The starting design is an antibody Fv of 237 residues, modelled on a response regulator transcription factor from Phocaeicola plebeius, possibly just one domain of that protein.

Target: MLKSADINELTLAIQTILKGGQYLCKRFKTILNRMQTEEQIKEQLTLREMEVLQAIAKGFNTREIADLLHVSNNTIETHRKSLMSKLEARNAVDLVLKAINLGIIPLDSK

Starting design: VH: QVHLVQSGSELKKPGASVKVSCKASGYTFTDHAMKWVRQAPGQGLEWMGWILTSSGRPAYAQGFTGRFVFSLDTSVDTAFLEISSLKTEDTGIYYCATSDADDEDEDGGTLFGLDVWGRGTLVTVSS VL: QSVLTQPPSASGTPGQSVNISCSGSSSISGFLGVYWYQQLPGTAPKLLIYRDNKRPSGVPDRFSGSKSDTSASLAISGLRSEDEADYYCATGVLGSLDLLFGGGTKLTVL

Computed backbone of the complex, before any changes:
Amino acid sequence: MLKSADINELTLAIQTILKGGQYLCKRFKTILNRMQTEEQIKEQLTLREMEVLQAIAKGFNTREIADLLHVSNNTIETHRKSLMSKLEARNAVDLVLKAINLGIIPLDSK
Amino acid sequence: QVHLVQSGSELKKPGASVKVSCKASGYTFTDHAMKWVRQAPGQGLEWMGWILTSSGRPAYAQGFTGRFVFSLDTSVDTAFLEISSLKTEDTGIYYCATSDADDEDEDGGTLFGLDVWGRGTLVTVSS
Amino acid sequence: QSVLTQPPSASGTPGQSVNISCSGSSSISGFLGVYWYQQLPGTAPKLLIYRDNKRPSGVPDRFSGSKSDTSASLAISGLRSEDEADYYCATGVLGSLDLLFGGGTKLTVL
Repeated sequence: MLKSADINELTLAIQTILKGGQYLCKRFKTILNRMQTEEQIKEQLTLREMEVLQAIAKGFNTREIADLLHVSNNTIETHRKSLMSKLEARNAVDLVLKAINLGIIPLDSK
Repeated sequence: QVHLVQSGSELKKPGASVKVSCKASGYTFTDHAMKWVRQAPGQGLEWMGWILTSSGRPAYAQGFTGRFVFSLDTSVDTAFLEISSLKTEDTGIYYCATSDADDEDEDGGTLFGLDVWGRGTLVTVSS
Repeated sequence: QSVLTQPPSASGTPGQSVNISCSGSSSISGFLGVYWYQQLPGTAPKLLIYRDNKRPSGVPDRFSGSKSDTSASLAISGLRSEDEADYYCATGVLGSLDLLFGGGTKLTVL
């Protein structure tokens, strides 16, 4: 037997569908907001920033990334700063954790 | 002027080893990661991985984490690919390649824009 | 299992235009730059297009690249007999510092 709160929530969902609307519960809304945030951040990252982020996540330092991409150390540091700003990260560890949590890079990437 | 010279063809039996060399010239060797690509007879290109020439740190693609070893000799600007316990399916052309694009902006420079290639080393593994 | 699919062959006559497609499998969530390589018979590959639509110095502008979310195309206008070669698309994949090659397209100029 459904509780009265469950019945009210179900009724609202049905009424929303019947009016051609979209029903969003708290849990569903949280999922949608996360998906929108992930897409927004992905759109802000340049291709070079994504390459640098992938390399940071694999544990490469600034000199190694510069070698890999054939750019100066200063260029890589500029990209690291841009990544920190865009993902609101305090350091490289925080940057990688936020990128994983946002689904920008996979948790078990090699 | 930028140039990669690979060692000559190799004919080997299963179980043997081979070491392919790739000598670089015309650029600062330690500023450019060296990439390796395989092409089996009549097949397409296959990514093997790369080695950082600044540190000697390699990374291998899936399927190349066992018998394949990348190494360097920076005193002679040379990268090496060694394949141990050769199998007949290791037969193919092995290319070294790198990027020479000197482009510092976000649209230039390339992780995978390999614009300098060796001519390839044919390794034939036959019993 | 990430796969890039190209048509195995394409053909045209001198002066015509041709497009070579490159499609990512459903497991590919996004491209990290699309690259195109030309391989003339018996030679090493040559870079034609990098980072989706850019041409290295010395590549004529009749070669052009385009991409969408999970597909890419190489366009060759004003076909010449010397364009007869194998063409490979390639891309970086999220969570990897590896390049994924397509199976290649053999272009015949009739």

All structures and binding effects here are computed, not measured. Numbering is sequential along each chain. Binder residues are marked VH or VL, and unmarked residues are the target's.

The Fv sits on a largely helical surface. CDR-H1 reaches Arg63, Asp67 and His70, while CDR-H2 covers Phe60, Glu64, Asp67 and Leu68. From CDR-H3, VH Leu111 rests against Glu51, Leu68 and Leu69, and the VL loops run from Leu47 to Phe60. Each variant is built on and compared with the reference, the best design so far.

## Variant 1: VH position 57

VH Arg57Ser is expected to weaken binding greatly. In the reference, this CDR-H2 arginine lies against Phe60 and forms a salt bridge with Glu64. Serine is short and uncharged, so it probably replaces neither interaction, and the variant cannot be placed reliably on the target.

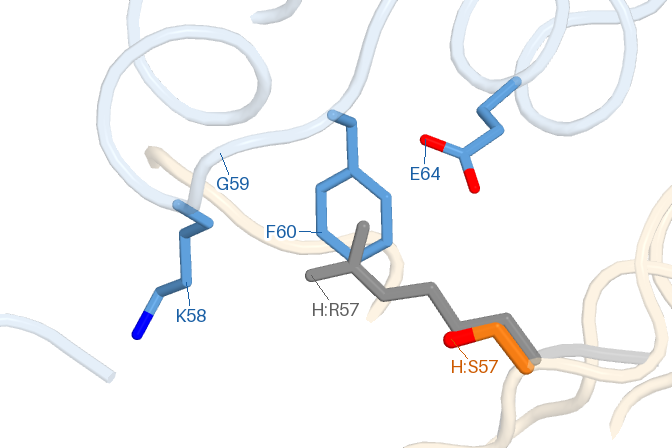
VH Arg57Ser laid onto the reference pose, with the old side chain gray, the new one orange and target residues, including Phe60 and Glu64, blue. Dashes in these pictures mark polar contacts in a single prediction; the text goes by what most predictions agree on, which may be fewer bonds.

## Variant 2: VH 108 and VL 32

When VH Gly108Met and VL Leu32Met are introduced, predicted binding is sharply weakened. The CDR-H3 glycine grazes Arg48, and the CDR-L1 leucine contacts Leu47 and Met50. No dependable pose emerges. Methionine may crowd the space at the glycine or fit less snugly than leucine, but the two effects cannot be separated.

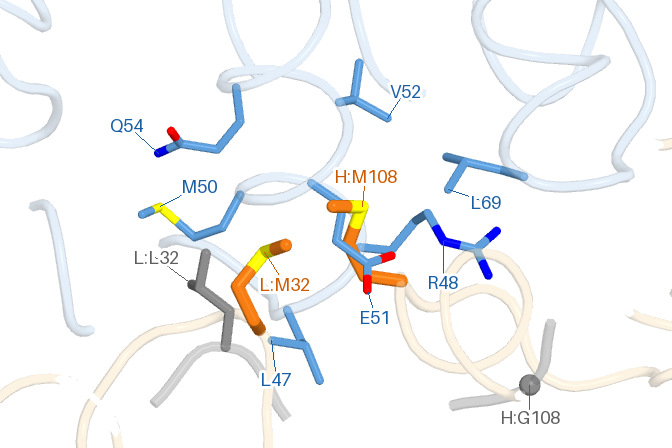
VH Gly108Met and VL Leu32Met laid onto the reference pose near Leu47, Arg48 and Met50.

## Variant 3: VL position 51

VL Arg51Gln renders the binder neither more nor less potent in the prediction. The CDR-L2 arginine pairs with Glu51 but also sits near the positive Arg48. Glutamine keeps only the contact with Leu47, so lost attraction and relieved repulsion may cancel. CDR-H3 also exchanges a hydrogen bond to Arg48 for one to the Leu69 backbone. The reference is unchanged.

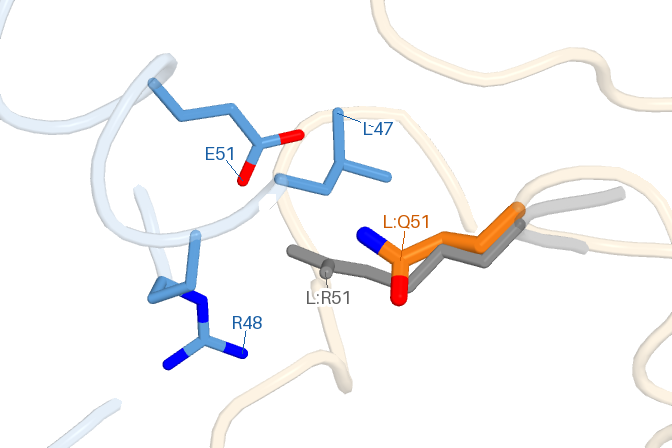
VL Arg51Gln beside Leu47, Arg48 and Glu51.

## Variant 4: VH positions 31 and 57

With VH Asp31Asn and VH Arg57Asn applied, binding is presumably much reduced. The neutral amides remove the charges behind two salt bridges, from CDR-H1 to Arg63 and from CDR-H2 to Glu64, and the binding mode becomes uncertain. Losing the arginine could suffice, given variant 1, though neither change is isolated here.

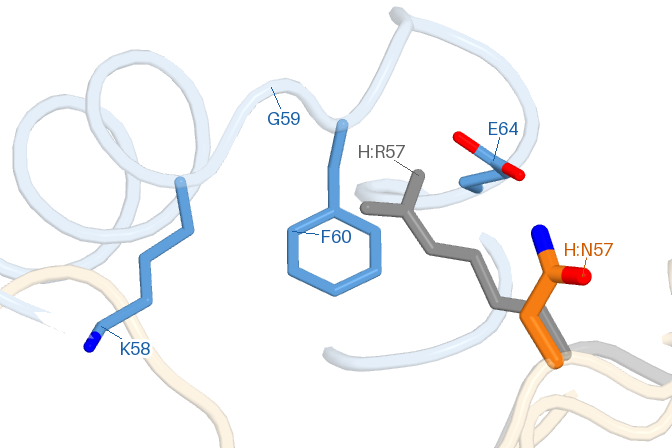
VH Arg57Asn laid onto the reference pose near Phe60 and Glu64.

## Variant 5: VH positions 52 and 57

VH Leu52Tyr with VH Arg57Lys is expected to weaken binding severely. The leucine nestles among Phe60, Glu64, Asp67 and Leu68, where tyrosine may be too large. Lysine retains the charge but lacks arginine's flat, hydrogen-bonding guanidinium group. With no credible pose, either change could be responsible.

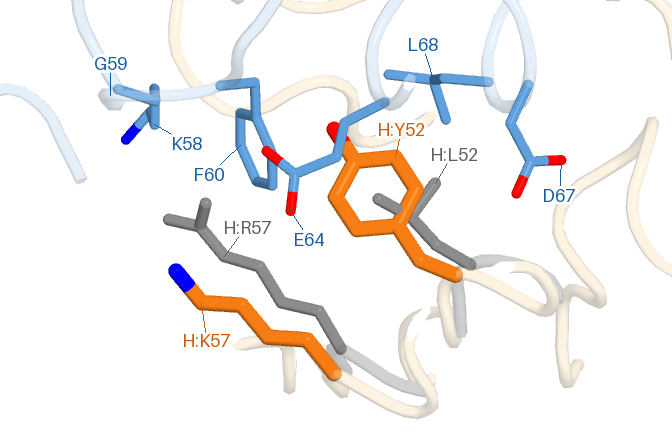
VH Leu52Tyr and VH Arg57Lys laid onto the reference pose near Phe60, Glu64, Asp67 and Leu68.

## Variant 6: VH position 100

When VH Asp100Leu is introduced, predicted binding is improved. The aspartate only brushes His70, and leucine makes no lasting target contact. Further along CDR-H3, VH Glu106 now meets Arg48, and VH Asp107 lies against Thr75 and hydrogen bonds to it. VH Ala33 and VH Thr53 lose backbone bonds to Asp67, and the alanine also leaves Leu68. The benefit seems indirect, perhaps because this acidic loop settles differently with one charge fewer. This variant becomes the reference.

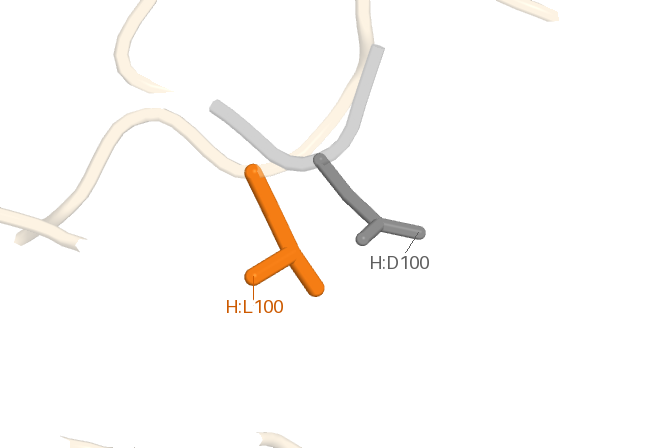
VH Asp100Leu, with no target residue near enough to be drawn.

## Variant 7: VL position 97

VL Leu97Phe renders the binder less potent in the prediction. The CDR-L3 leucine sits against Gln54, Ala55, Lys58 and Phe60. Phenylalanine reaches Leu68 but gives up Lys58, suggesting that a rigid ring suits this patch less well than a smaller, branched side chain. Leucine stays.

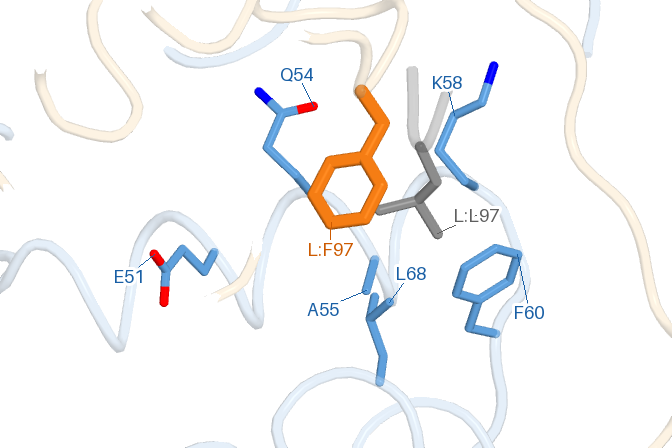
VL Leu97Phe among Gln54, Ala55, Lys58, Phe60 and Leu68.

## Variant 8: VH positions 31 and 50

With VH Asp31Lys and VH Trp50Gln applied, binding is presumably enhanced. In the current reference, the aspartate rests on His70 without its original salt bridge, and the CDR-H2 tryptophan covers Phe60 and Leu68. Lysine only skims Asp67 and His70, and glutamine hardly reaches Leu68. These lighter contacts do not explain the gain, although a positive charge near Asp67 could help. Both changes are carried forward, with neither credited alone.

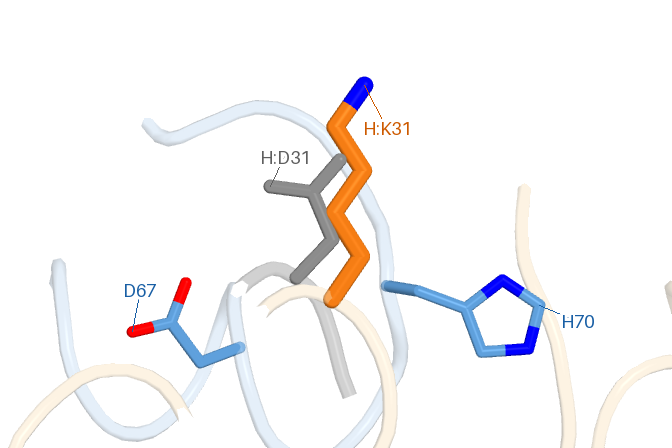
VH Asp31Lys near Asp67 and His70.

## Variant 9: VH 57 and VL 33

VH Arg57Ile with VL Gly33Lys is expected to weaken binding substantially. Isoleucine might offer Phe60 a nonpolar surface but cannot pair with Glu64. Lysine adds bulk and charge where the CDR-L1 glycine just reaches Leu47. The modelled complex is too uncertain to distinguish these effects.

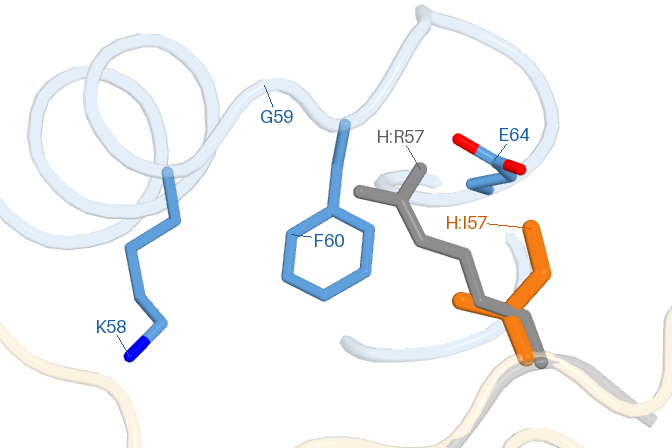
VH Arg57Ile near Phe60 and Glu64.

## Variant 10: VL positions 94 and 97

When VL Leu94Tyr and VL Leu97Trp are introduced, predicted binding is greatly weakened. VL Leu94 contacts Pro106, while VL Leu97 lies on Gln54, Ala55 and Phe60. The variant has no well-supported pose, possibly because CDR-L3 lacks room for one or both aromatic rings.

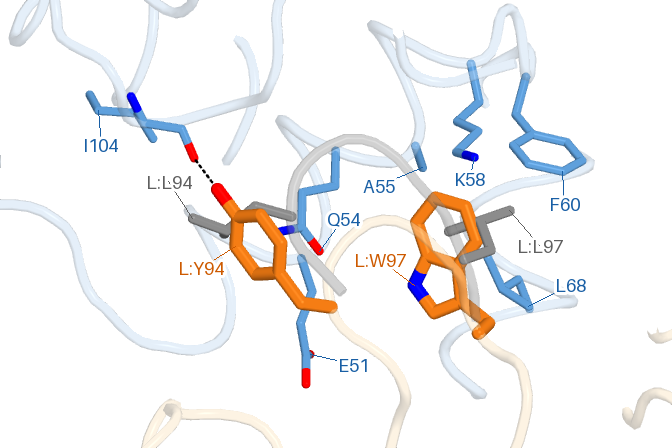
VL Leu94Tyr and VL Leu97Trp near Gln54, Ala55, Phe60 and Ile104.

## Variant 11: VL positions 32 and 51

VL Leu32Tyr with VL Arg51Trp leaves predicted potency about the same. Tyrosine keeps the leucine's contacts with Met50, Glu51 and Gln54. Tryptophan spreads over Leu47, Arg48 and Glu51, replacing the salt bridge with a hydrogen bond and removing the repulsion from Arg48. CDR-H3 gains backbone bonds to His70 and Glu51, but VH Leu52 leaves Phe60 and VL Phe31 leaves Met50. Gains and losses apparently balance, and the pair is not adopted.

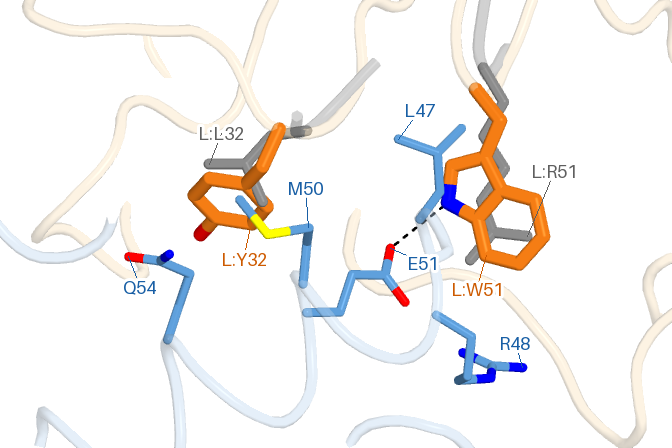
VL Leu32Tyr and VL Arg51Trp beside Leu47, Arg48, Met50, Glu51 and Gln54.

## Variant 12: VL position 94

With VL Leu94Phe applied, binding is presumably reduced. The ring contacts Met50 instead of the leucine's partner, Pro106. VL Phe31 loses Met50 and VL Leu32 loses Glu51, although VL Leu97 regains Lys58. The larger side chain may displace CDR-L1 from the helix, and it is not kept.

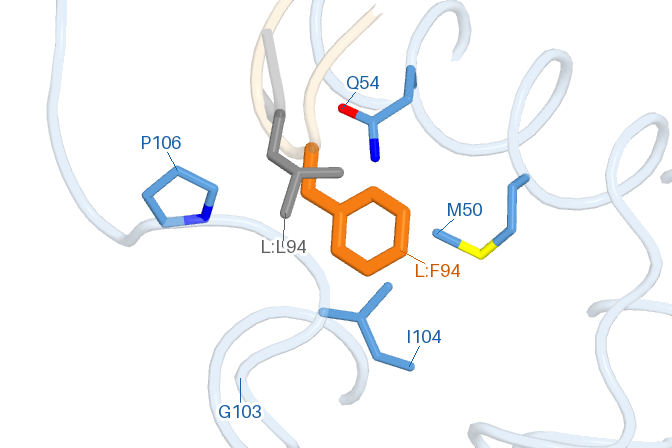
VL Leu94Phe near Met50, Gln54, Ile104 and Pro106.

## Variant 13: VH 54 and VL 97

VH Ser54Gly with VL Leu97Trp is expected to weaken binding drastically, leaving no trustworthy pose. Glycine removes the CDR-H2 hydroxyl that bonds to Asp67, and tryptophan adds bulk against Gln54, Ala55 and Phe60. Crowding would agree with variants 7 and 10, but the lost hydrogen bond may also matter.

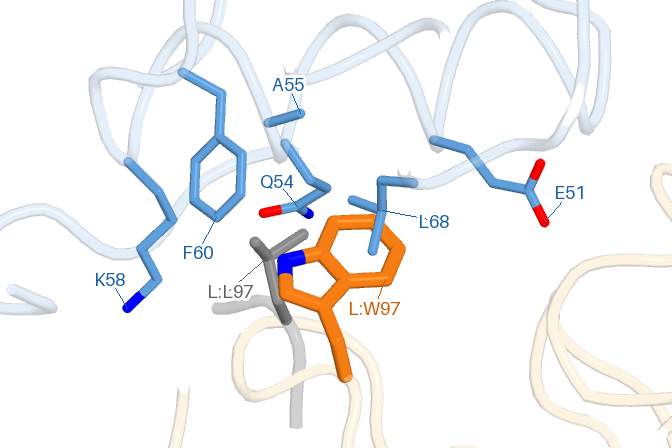
VL Leu97Trp near Gln54, Ala55 and Phe60.

## Variant 14: VH position 108

When VH Gly108Ala is introduced, predicted binding is weakened. Glycine passes lightly along Arg48, Leu69, His70 and Val71, whereas alanine brushes only Arg48. VH Glu106 and VH Asp107 also lose their contacts with Arg48 and Thr75. Even a methyl group may disturb this stretch of CDR-H3, which would fit the result with methionine in variant 2. Glycine is retained.

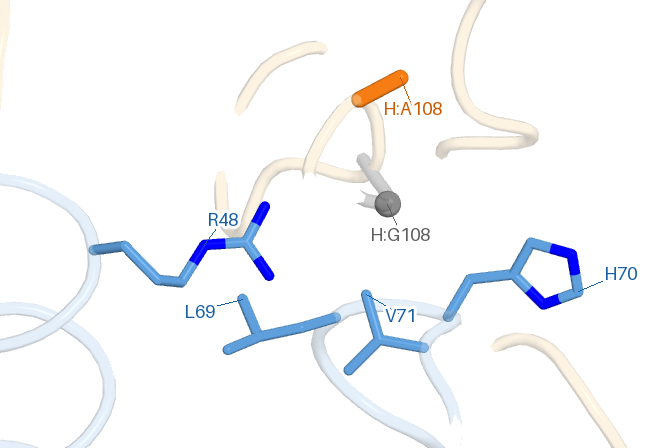
VH Gly108Ala beside Arg48, Leu69, His70 and Val71.

## Variant 15: VH 53 and VL 31

VH Thr53Ser with VL Phe31Asn renders the binder more potent in the prediction. Neither threonine nor serine holds a persistent target contact. In CDR-L1, phenylalanine lies on Lys42 and Met50, while the smaller, polar asparagine skirts Leu45, Thr46, Leu47 and Met50. VL Leu97 picks up Lys58, and VH Asp107 no longer rests against Thr75. These shifts offer no clear explanation, and the pair enters the reference together.

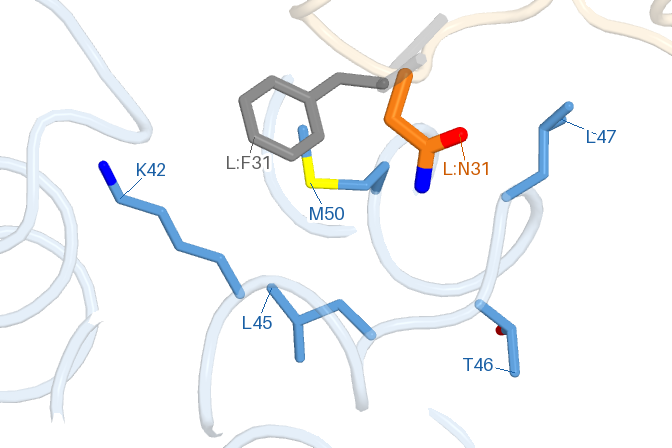
VL Phe31Asn near Lys42, Leu45, Thr46, Leu47 and Met50.

## Variant 16: VH 57 and VL 94

With VH Arg57Trp and VL Leu94Val applied, binding is presumably far lower, and no convincing pose is found. Besides engaging Phe60 and Glu64, the reference arginine hydrogen bonds to the backbone of Lys58 and Gly59, a network tryptophan is unlikely to reproduce. Valine shortens a side chain that only lightly touches Met50, Gln54, Ile104 and Pro106. The arginine is the likelier cause, though this remains an inference.

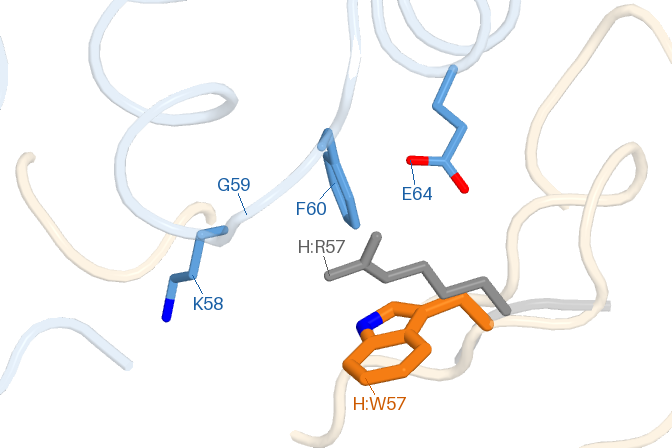
VH Arg57Trp near Lys58, Gly59, Phe60 and Glu64.

## The resulting design and what the target favors

Variant 15 is the best design overall, carrying VH Asp31Lys, VH Trp50Gln, VH Thr53Ser, VH Asp100Leu and VL Phe31Asn. Its predicted binding is far better than that of the start, with moderate confidence in the interface.

Final design: VH: QVHLVQSGSELKKPGASVKVSCKASGYTFTKHAMKWVRQAPGQGLEWMGQILSSSGRPAYAQGFTGRFVFSLDTSVDTAFLEISSLKTEDTGIYYCATSLADDEDEDGGTLFGLDVWGRGTLVTVSS VL: QSVLTQPPSASGTPGQSVNISCSGSSSISGNLGVYWYQQLPGTAPKLLIYRDNKRPSGVPDRFSGSKSDTSASLAISGLRSEDEADYYCATGVLGSLDLLFGGGTKLTVL

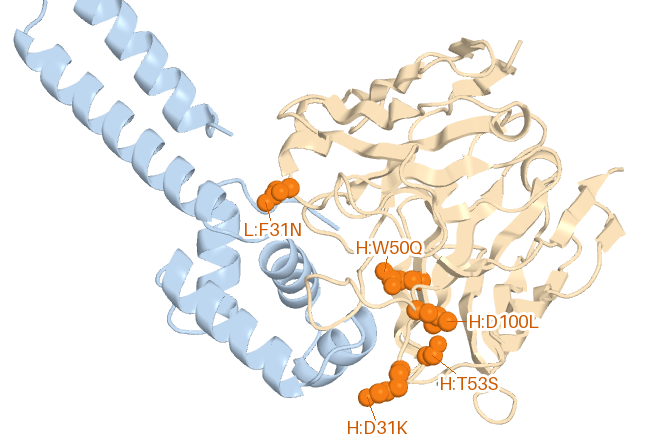
The whole final complex, with the target pale blue, the binder pale orange and side chains that differ from the start as orange spheres.

The predictions favor arginine at VH 57, where one side chain spans Phe60, Glu64 and the neighboring backbone. Every variant replacing it fares far worse, although only serine is tried alone. They also favor leucine over aromatic rings at VL 94 and VL 97, and glycine at VH 108, where CDR-H3 runs close to the target.

The rest of the modelled interface rests largely on VH Leu52 and VH Leu111 around Leu68, VL Leu32 on Met50, and hydrogen bonds from VH Ser54 to Asp67, VH Asp102 to His70, VH Gly109 to Arg48 and Leu69, and VL Gly95 to Gln54. These positions are unchanged or altered only in pairs, so their individual needs are less certain. VL 51, facing both Arg48 and Glu51, appears tolerant.

Predicted gains come from replacing aspartates at the margin of the interface and from pairs that trade an aromatic ring for a polar amide, all without strong new contacts from the changed residues. The predictions thus favor adjusting such positions while avoiding loss of the VH 57 arginine or added bulk in CDR-L3 and at VH 108.